# Reshaping a nanobody interface on a Roseibacillus thioesterase

The target, a thioesterase from Roseibacillus, possibly one domain of the protein: MAWSYRRQVTFPETDASGRVHFTSVLKWAEEAEHQFLAEKGIAVLTPEGGWPRVGVQCDYRLPFAFGDEFEVELVLAQMGRKSLRWSFRILNVSSDVAAEGEMTTVFVEQGEATEIPQAVRALLDE

The starting nanobody: EVQLVESGGGLVQPGGSLRLSCTTSTSISNFLVLGWYRQAPGKQRELVASIFSLGGTSYADSMKGRFTISRDNARNTVFLEMNNLTTEDTAVYYCNALRLISPGSRENYWGQGTQVTVSS

Folding the sequences together gives this model.
Amino acid sequence: MAWSYRRQVTFPETDASGRVHFTSVLKWAEEAEHQFLAEKGIAVLTPEGGWPRVGVQCDYRLPFAFGDEFEVELVLAQMGRKSLRWSFRILNVSSDVAAEGEMTTVFVEQGEATEIPQAVRALLDE
Amino acid sequence: EVQLVESGGGLVQPGGSLRLSCTTSTSISNFLVLGWYRQAPGKQRELVASIFSLGGTSYADSMKGRFTISRDNARNTVFLEMNNLTTEDTAVYYCNALRLISPGSRENYWGQGTQVTVSS
């Protein structure tokens, strides 16, 4: 049901405490979304527009350190007329939920929020 | 012209293992996504696993823990190690590579497939 994406924490994702900075966790959620779109053949950015993020909420529960493996579970929770709402959970190697939240993206073409094209909707439903 | 050639398929007993290879005619660093798909008789082609340019991986739920995707950039090869195979894994396995040529434009390349048969 949920789409899953894994990699290891890199050194630049940590801060002076030796822990992953909270903004890196948000970037992992976005990275997973971008790789999901790439796998579906959906461009993240075009000359005409893209998918700007208009809302993010994240609860942080457990830390990560350099070299840890993380897993993002990503769900397309709602496909609106112009927007997508994503739910995510970030798991550590013990499968504990280390962070979870939601993101909202909007389809933009030529500077304006527009209807998601039917061809793109079809790819998202696959 | 990009060519993908799969190998490593064959007949194996339930519980067995196979390693599939896919060699590309150009550098695999040119692709945004490399992956394995499969198509069983009478079924639609389904994604098995993907490996991304940042080194991250994604697996279909039914393959999680049994299959491992990896790549060797020096040999222009992507691998699928399949363990604990069951008869439900019988299918033609296809290598796939995706390259974004420009924003909004993509090229999708497929190999010819390699048969995997799991049977006693």

The site spans a target strand (Trp3 to Arg7), a helix bearing Glu31, Gln35, Ala38 and Glu39, and the loop that follows. The nanobody meets the strand and helix mainly through CDR2, where Thr57 pairs its backbone with that of target Arg6. CDR1 rests against the helix, and CDR3 reaches the loop. Numbering is sequential along each chain, not by an antibody scheme.

All structures and effects described here come from computational prediction of the interface, not from measurement. Each mutant is made from, and compared with, the best design so far, called the baseline.

## 1. V33I and F52S

Together, V33I and F52S are predicted to weaken binding greatly, and the mutant has no reliable pose. In the baseline, Val33 of CDR1 rests on target Ala38, while Phe52 of CDR2 lies against target Trp3, Tyr5, Gln35 and Glu39. Serine cannot cover the surface that an aromatic ring does, a likely cost, although the larger Ile33 may also contribute.

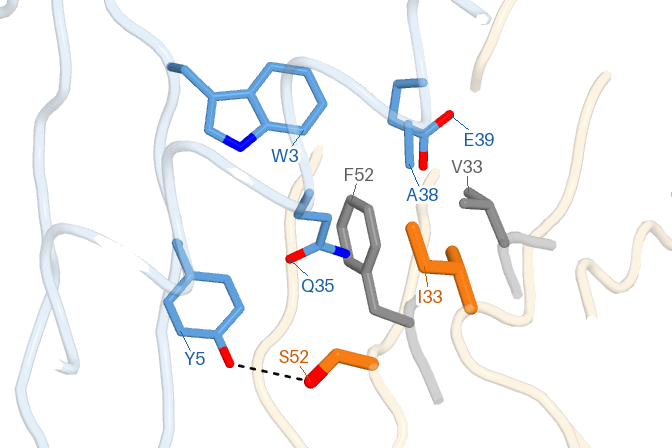
F52S and V33I beside target Trp3, Tyr5, Gln35, Ala38 and Glu39, with old side chains gray, new ones orange and target residues blue. Dashes in these pictures mark polar contacts in a single prediction; the text goes by what most predictions agree on, which may be fewer bonds.

## 2. S50G and S58G

The CDR2 replacements S50G and S58G sharply weaken predicted binding. Binder Ser50 hydrogen-bonds to target Glu39, and Ser58 to Trp3 and the backbone of Ser4. Glycine removes these hydroxyls and loosens the backbone, either of which could explain why the model no longer settles on a pose.

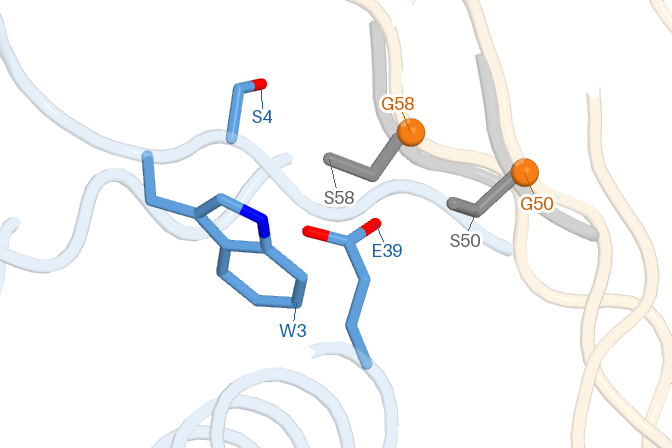
S58G and S50G laid onto the baseline pose, with target Trp3, Ser4 and Glu39.

## 3. P103I and G104E

With P103I and G104E in CDR3, predicted binding is essentially unchanged, so the baseline stays. Binder Pro103 lies against target Thr46 and Pro47, whereas isoleucine meets Ala43 and Thr46. Gly104 only grazes the target loop, and glutamate finds no lasting partner. The mutant seems to trade one modest patch of contact for another.

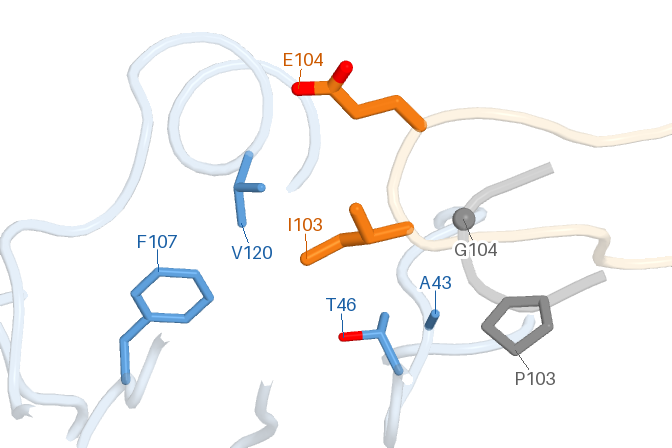
P103I and G104E, with the old binder laid onto the new pose, near target Ala43, Thr46, Phe107 and Val120.

## 4. V33I and R106L

A large loss of predicted binding follows V33I with R106L, and no dependable pose emerges. Arg106 in CDR3 lies against target Gly41 and hydrogen-bonds to its backbone, which a leucine side chain cannot do. Isoleucine also adds bulk where binder Val33 meets target Ala38, so the cause remains ambiguous.

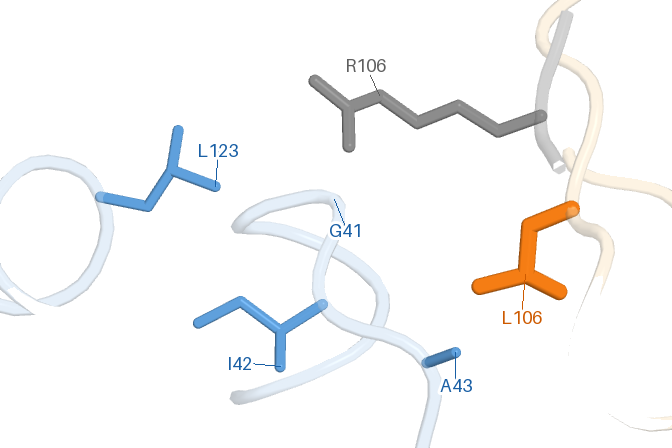
R106L near target Gly41, Ile42, Ala43 and Leu123.

## 5. S50H and F52S

Combining S50H with F52S is predicted to weaken binding severely, leaving the placement uncertain. Histidine can form hydrogen bonds, but its ring may not fit where binder Ser50 reaches target Glu39. The mutant also gives up the Phe52 ring against target Trp3 and Tyr5.

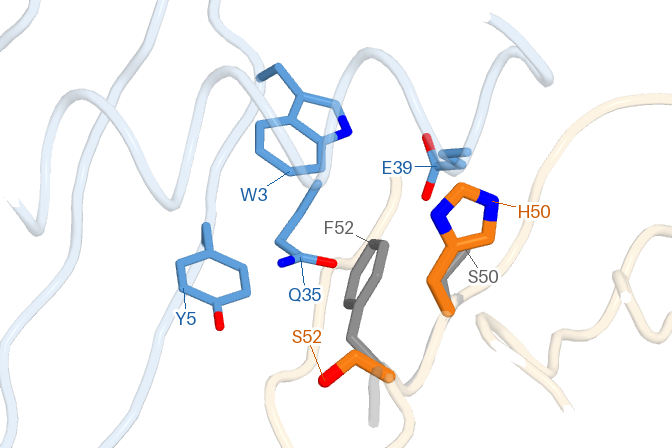
F52S and S50H laid onto the baseline pose, with target Trp3, Tyr5, Gln35 and Glu39.

## 6. S50N and F52I

S50N and F52I make predicted binding much weaker, with no trustworthy pose. Both preserve broad chemistry: asparagine is polar and isoleucine hydrophobic. Yet the amide has a different reach toward target Glu39, and a branched chain offers no flat face to Trp3 and Tyr5. Shape may matter as much as chemical class.

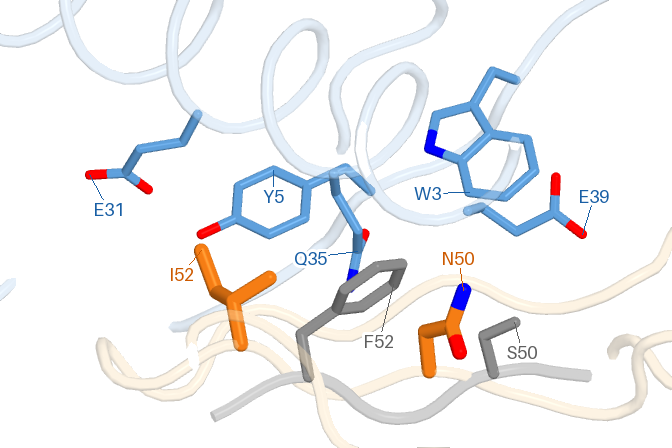
F52I and S50N near target Trp3, Tyr5, Glu31, Gln35 and Glu39.

## 7. L54E and R106F

Predicted binding weakens steeply with L54E and R106F, and the pose is unresolved. Leu54 in CDR2 rests on target Glu31, so glutamate would bring like charges together. Phenylalanine at binder position 106 cannot replace arginine's hydrogen bond to the target Gly41 backbone. Either could account for the loss.

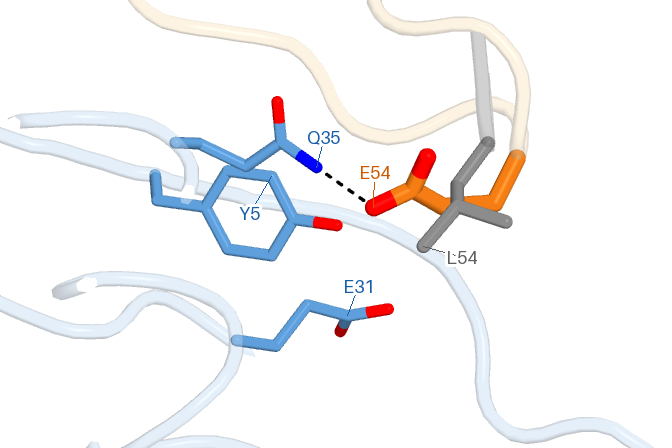
L54E near target Tyr5, Glu31 and Gln35.

## 8. F52M and G56L

The pair F52M and G56L is predicted to weaken binding greatly, and the model cannot place the mutant reliably. Methionine substitutes a flexible chain for the ring against target Trp3 and Tyr5. Binder Gly56 skims target Tyr5, Arg6 and Arg7, and a leucine there might disturb the backbone pairing of neighboring Thr57.

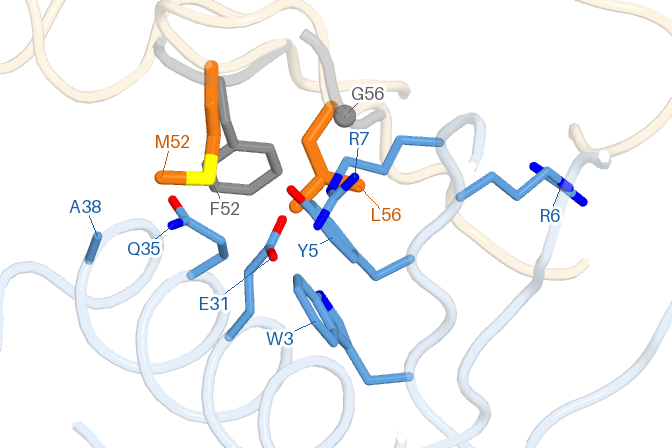
F52M and G56L laid onto the baseline pose, with target Trp3, Tyr5, Arg6, Arg7 and Gln35.

## 9. S50P and R106L

S50P with R106L leaves predicted binding far weaker and the pose in doubt. The mutant removes the side chains that hydrogen-bond to target Glu39 and the Gly41 backbone. Proline also lacks a backbone NH and could distort the binder strand leading into the CDR2 loop.

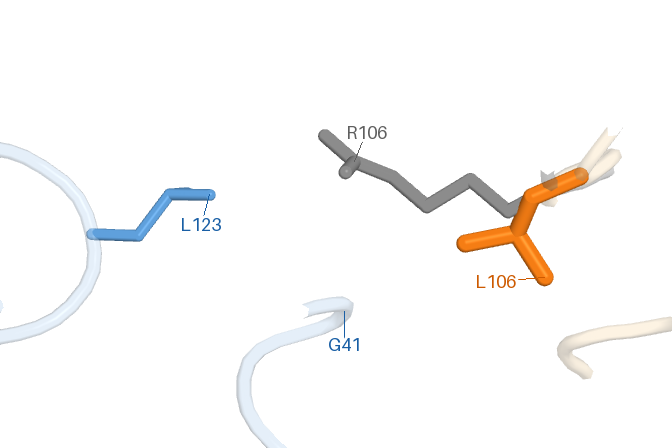
R106L laid onto the baseline pose, with target Gly41 and Leu123.

## 10. P103L and G104T

P103L and G104T are predicted to strengthen binding greatly, and this mutant becomes the baseline. Binder position 103 exchanges proline's contacts with target Thr46 and Pro47 for leucine's with Phe107 and Val120, and gains a backbone hydrogen bond with Ala43. Where Gly104 only brushed the loop, threonine fits against target Ala119, Val120 and Leu123 in the C-terminal helix. Binder Leu100 also gains contact with target Ala43, while Arg106 stops resting on Gly41.

CDR3 thus covers a new hydrophobic patch, the likely source of the gain. Isoleucine also replaced the proline in mutant 3, without benefit, so the particular side chains appear to matter, though their separate shares are unknown.

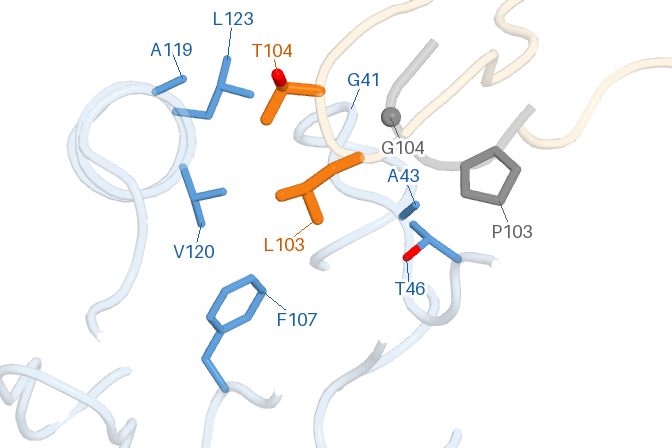
P103L and G104T, with the old binder laid onto the new pose, near target Ala43, Phe107, Ala119, Val120 and Leu123.

## 11. L98G and S105T

The CDR3 replacements L98G and S105T strengthen predicted binding and are carried forward. Binder position 98 loses a glancing contact with target Ala38, and position 105 gains one with Gly41. Binder Arg106 shifts its hydrogen bond from the backbone of target Lys40 to that of Glu39 and rests on Gly41 again, while Val33 leaves Ala38. The benefit may be indirect, through a better seating of the loop.

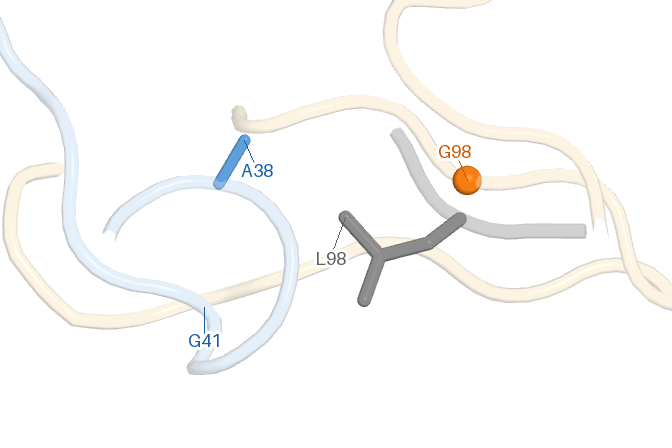
L98G near target Ala38 and Gly41.

## 12. F52L and L100A

For F52L and L100A, the prediction is much weaker binding, without a credible pose. Leucine offers less surface than Phe52 to target Trp3 and Tyr5, and alanine shortens the CDR3 side chain covering target Gly41 and Ala43. Packing probably suffers at one or both places.

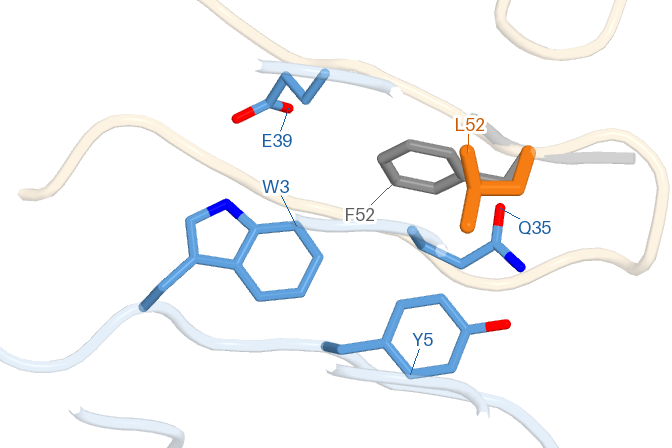
F52L laid onto the baseline pose, with target Trp3, Tyr5, Gln35 and Glu39.

## 13. S50H and L54Y

Introducing S50H and L54Y is predicted to weaken binding drastically. Rings replace the binder serine that bonds to target Glu39 and the leucine that rests on Glu31. Crowding against the helix is plausible, but without a dependable pose it remains a guess.

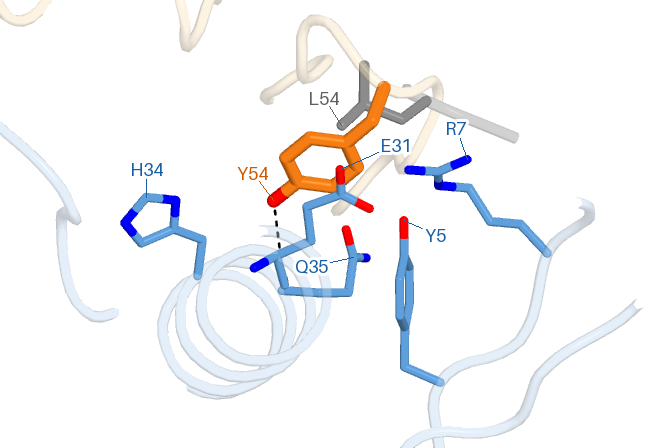
L54Y near target Tyr5, Arg7, Glu31, His34 and Gln35.

## 14. L54Q and L100V

L54Q and L100V weaken predicted binding by a wide margin. Binder Gln54 still lies against target Glu31, and Val100 keeps leucine's contacts with Gly41 and Ala43 while adding Ile42. These contacts do not explain the loss: touching the same residues need not mean fitting them equally well.

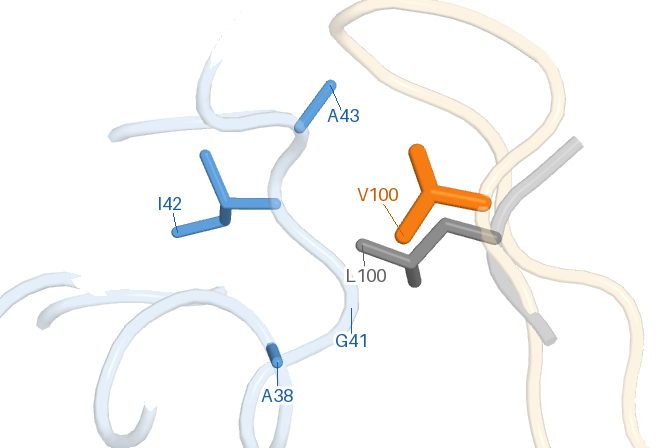
L100V near target Ala38, Gly41, Ile42 and Ala43.

## 15. F52L and L54V

Predicted binding is far weaker with F52L and L54V, and no convincing pose remains. Both replacements stay hydrophobic but shrink, one facing target Trp3, Tyr5, Gln35 and Glu39, the other Glu31. CDR2 may no longer fill the space between the target's strand and helix.

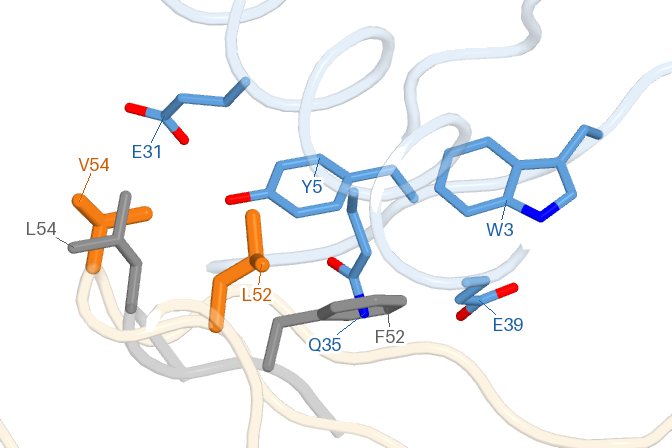
F52L and L54V near target Trp3, Tyr5, Glu31, Gln35 and Glu39.

## 16. L32R and L103V

Together, L32R and L103V are predicted to weaken binding greatly. Leu32 in CDR1 has no lasting contact in this baseline, whereas arginine hydrogen-bonds to target Gln35 and meets Ala38, as binder Val33 now does again. Binder Val103 keeps the backbone bond to target Ala43 and the contact with Thr46, but falls short of Phe107 and Val120. That lost hydrophobic packing probably outweighs the new contacts.

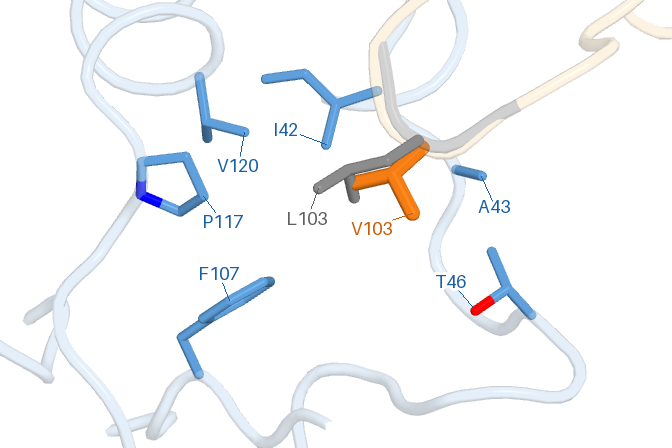
L103V near target Ala43, Thr46, Phe107 and Val120.

## 17. L100W and T104S

A large weakening of predicted binding accompanies L100W and T104S. Binder Trp100 lies on target Ile42 and Ala43 instead of Gly41 and Ala43, and Ser104 leaves Ala119, Val120 and Leu123 for Thr46. Binder Leu103 shifts toward target Pro47, losing Phe107, Val120 and its backbone bond with Ala43, although Arg106 gains a bond to the Ala38 backbone. Tryptophan's bulk, the loss of threonine's methyl group, or both appear to dislodge CDR3 from the hydrophobic patch.

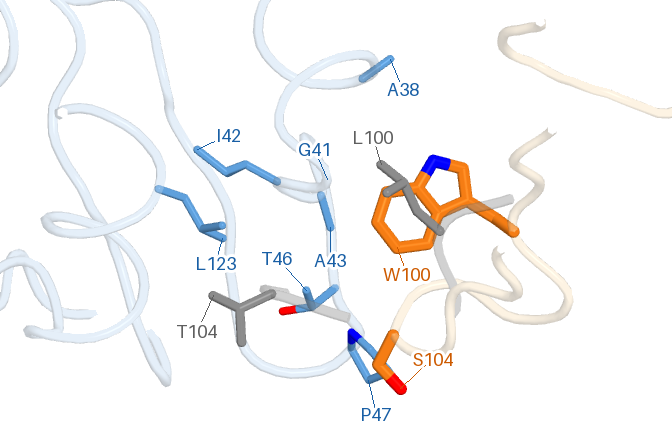
L100W and T104S near target Gly41, Ile42, Ala43, Thr46, Pro47 and Leu123.

## 18. L32P and S50T

L32P and S50T are predicted to strengthen binding, and both are kept. Binder Thr50 preserves serine's hydrogen bond to target Glu39, while Pro32, like the leucine before it, makes no lasting contact. Elsewhere, binder Val33 regains target Ala38, Leu100 adds Ile42, and Arg106 bonds to the Ala38 backbone. Proline may stiffen CDR1 and threonine may hold its hydroxyl more firmly, but their effects cannot be separated.

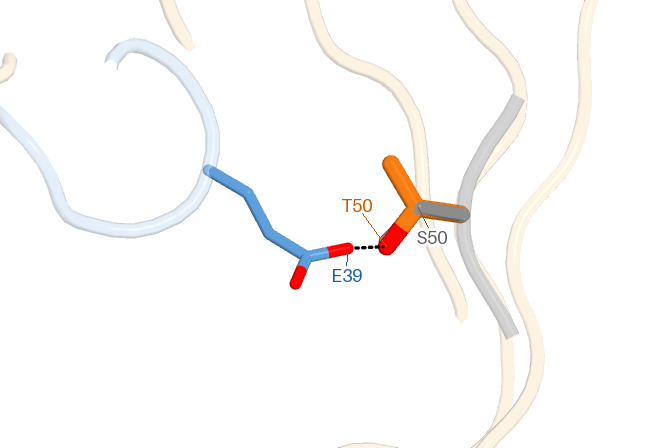
S50T beside target Glu39.

## What the predictions favor

The best design carries L32P, S50T, L98G, P103L, G104T and S105T. It has a confidently modelled interface and is predicted to bind far more strongly than the starting nanobody.

Its sequence: EVQLVESGGGLVQPGGSLRLSCTTSTSISNFPVLGWYRQAPGKQRELVATIFSLGGTSYADSMKGRFTISRDNARNTVFLEMNNLTTEDTAVYYCNAGRLISLTTRENYWGQGTQVTVSS

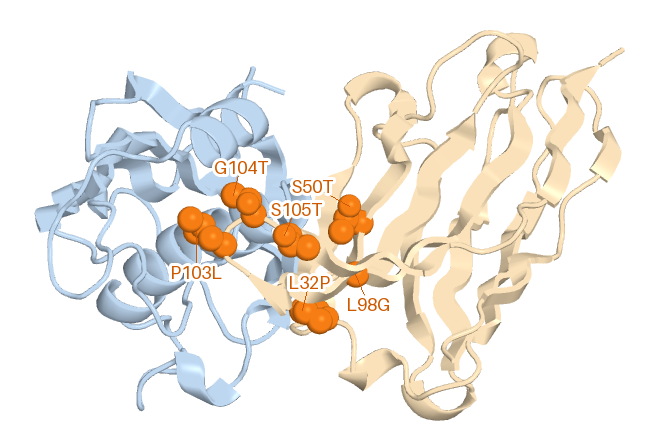
The whole final complex, with the target pale blue, the binder pale orange and side chains that differ from the start as orange spheres.

Because every mutant changes two positions, the preferences at individual positions are inferences. Along the target's strand and adjoining helix, the predictions favor a small hydroxyl side chain at binder position 50 for Glu39, phenylalanine at 52 against Trp3 and Tyr5, and leucine at 54 against Glu31. Binder Thr57 and Ser58 supply hydrogen bonds to the strand, while Val33 and framework Leu47 rest on the helix.

In CDR3, they favor leucine at 100 over target Gly41 to Ala43, leucine at 103 to reach Phe107 and Val120, and threonine at 104 against Ala119, Val120 and Leu123. Arginine at 106 suits the backbone carbonyls at the end of the helix bearing Ala38 and Glu39.

The changes to avoid, by these predictions, are losing the ring at 52, the hydroxyls at 50 and 58 or the arginine at 106, swapping the leucines at 54 and 100, and shortening the side chains at 103 and 104. This target appears to want closely matched shapes, with CDR2 anchored by hydrogen bonds and CDR3 reaching the hydrophobic face of its C-terminal helix.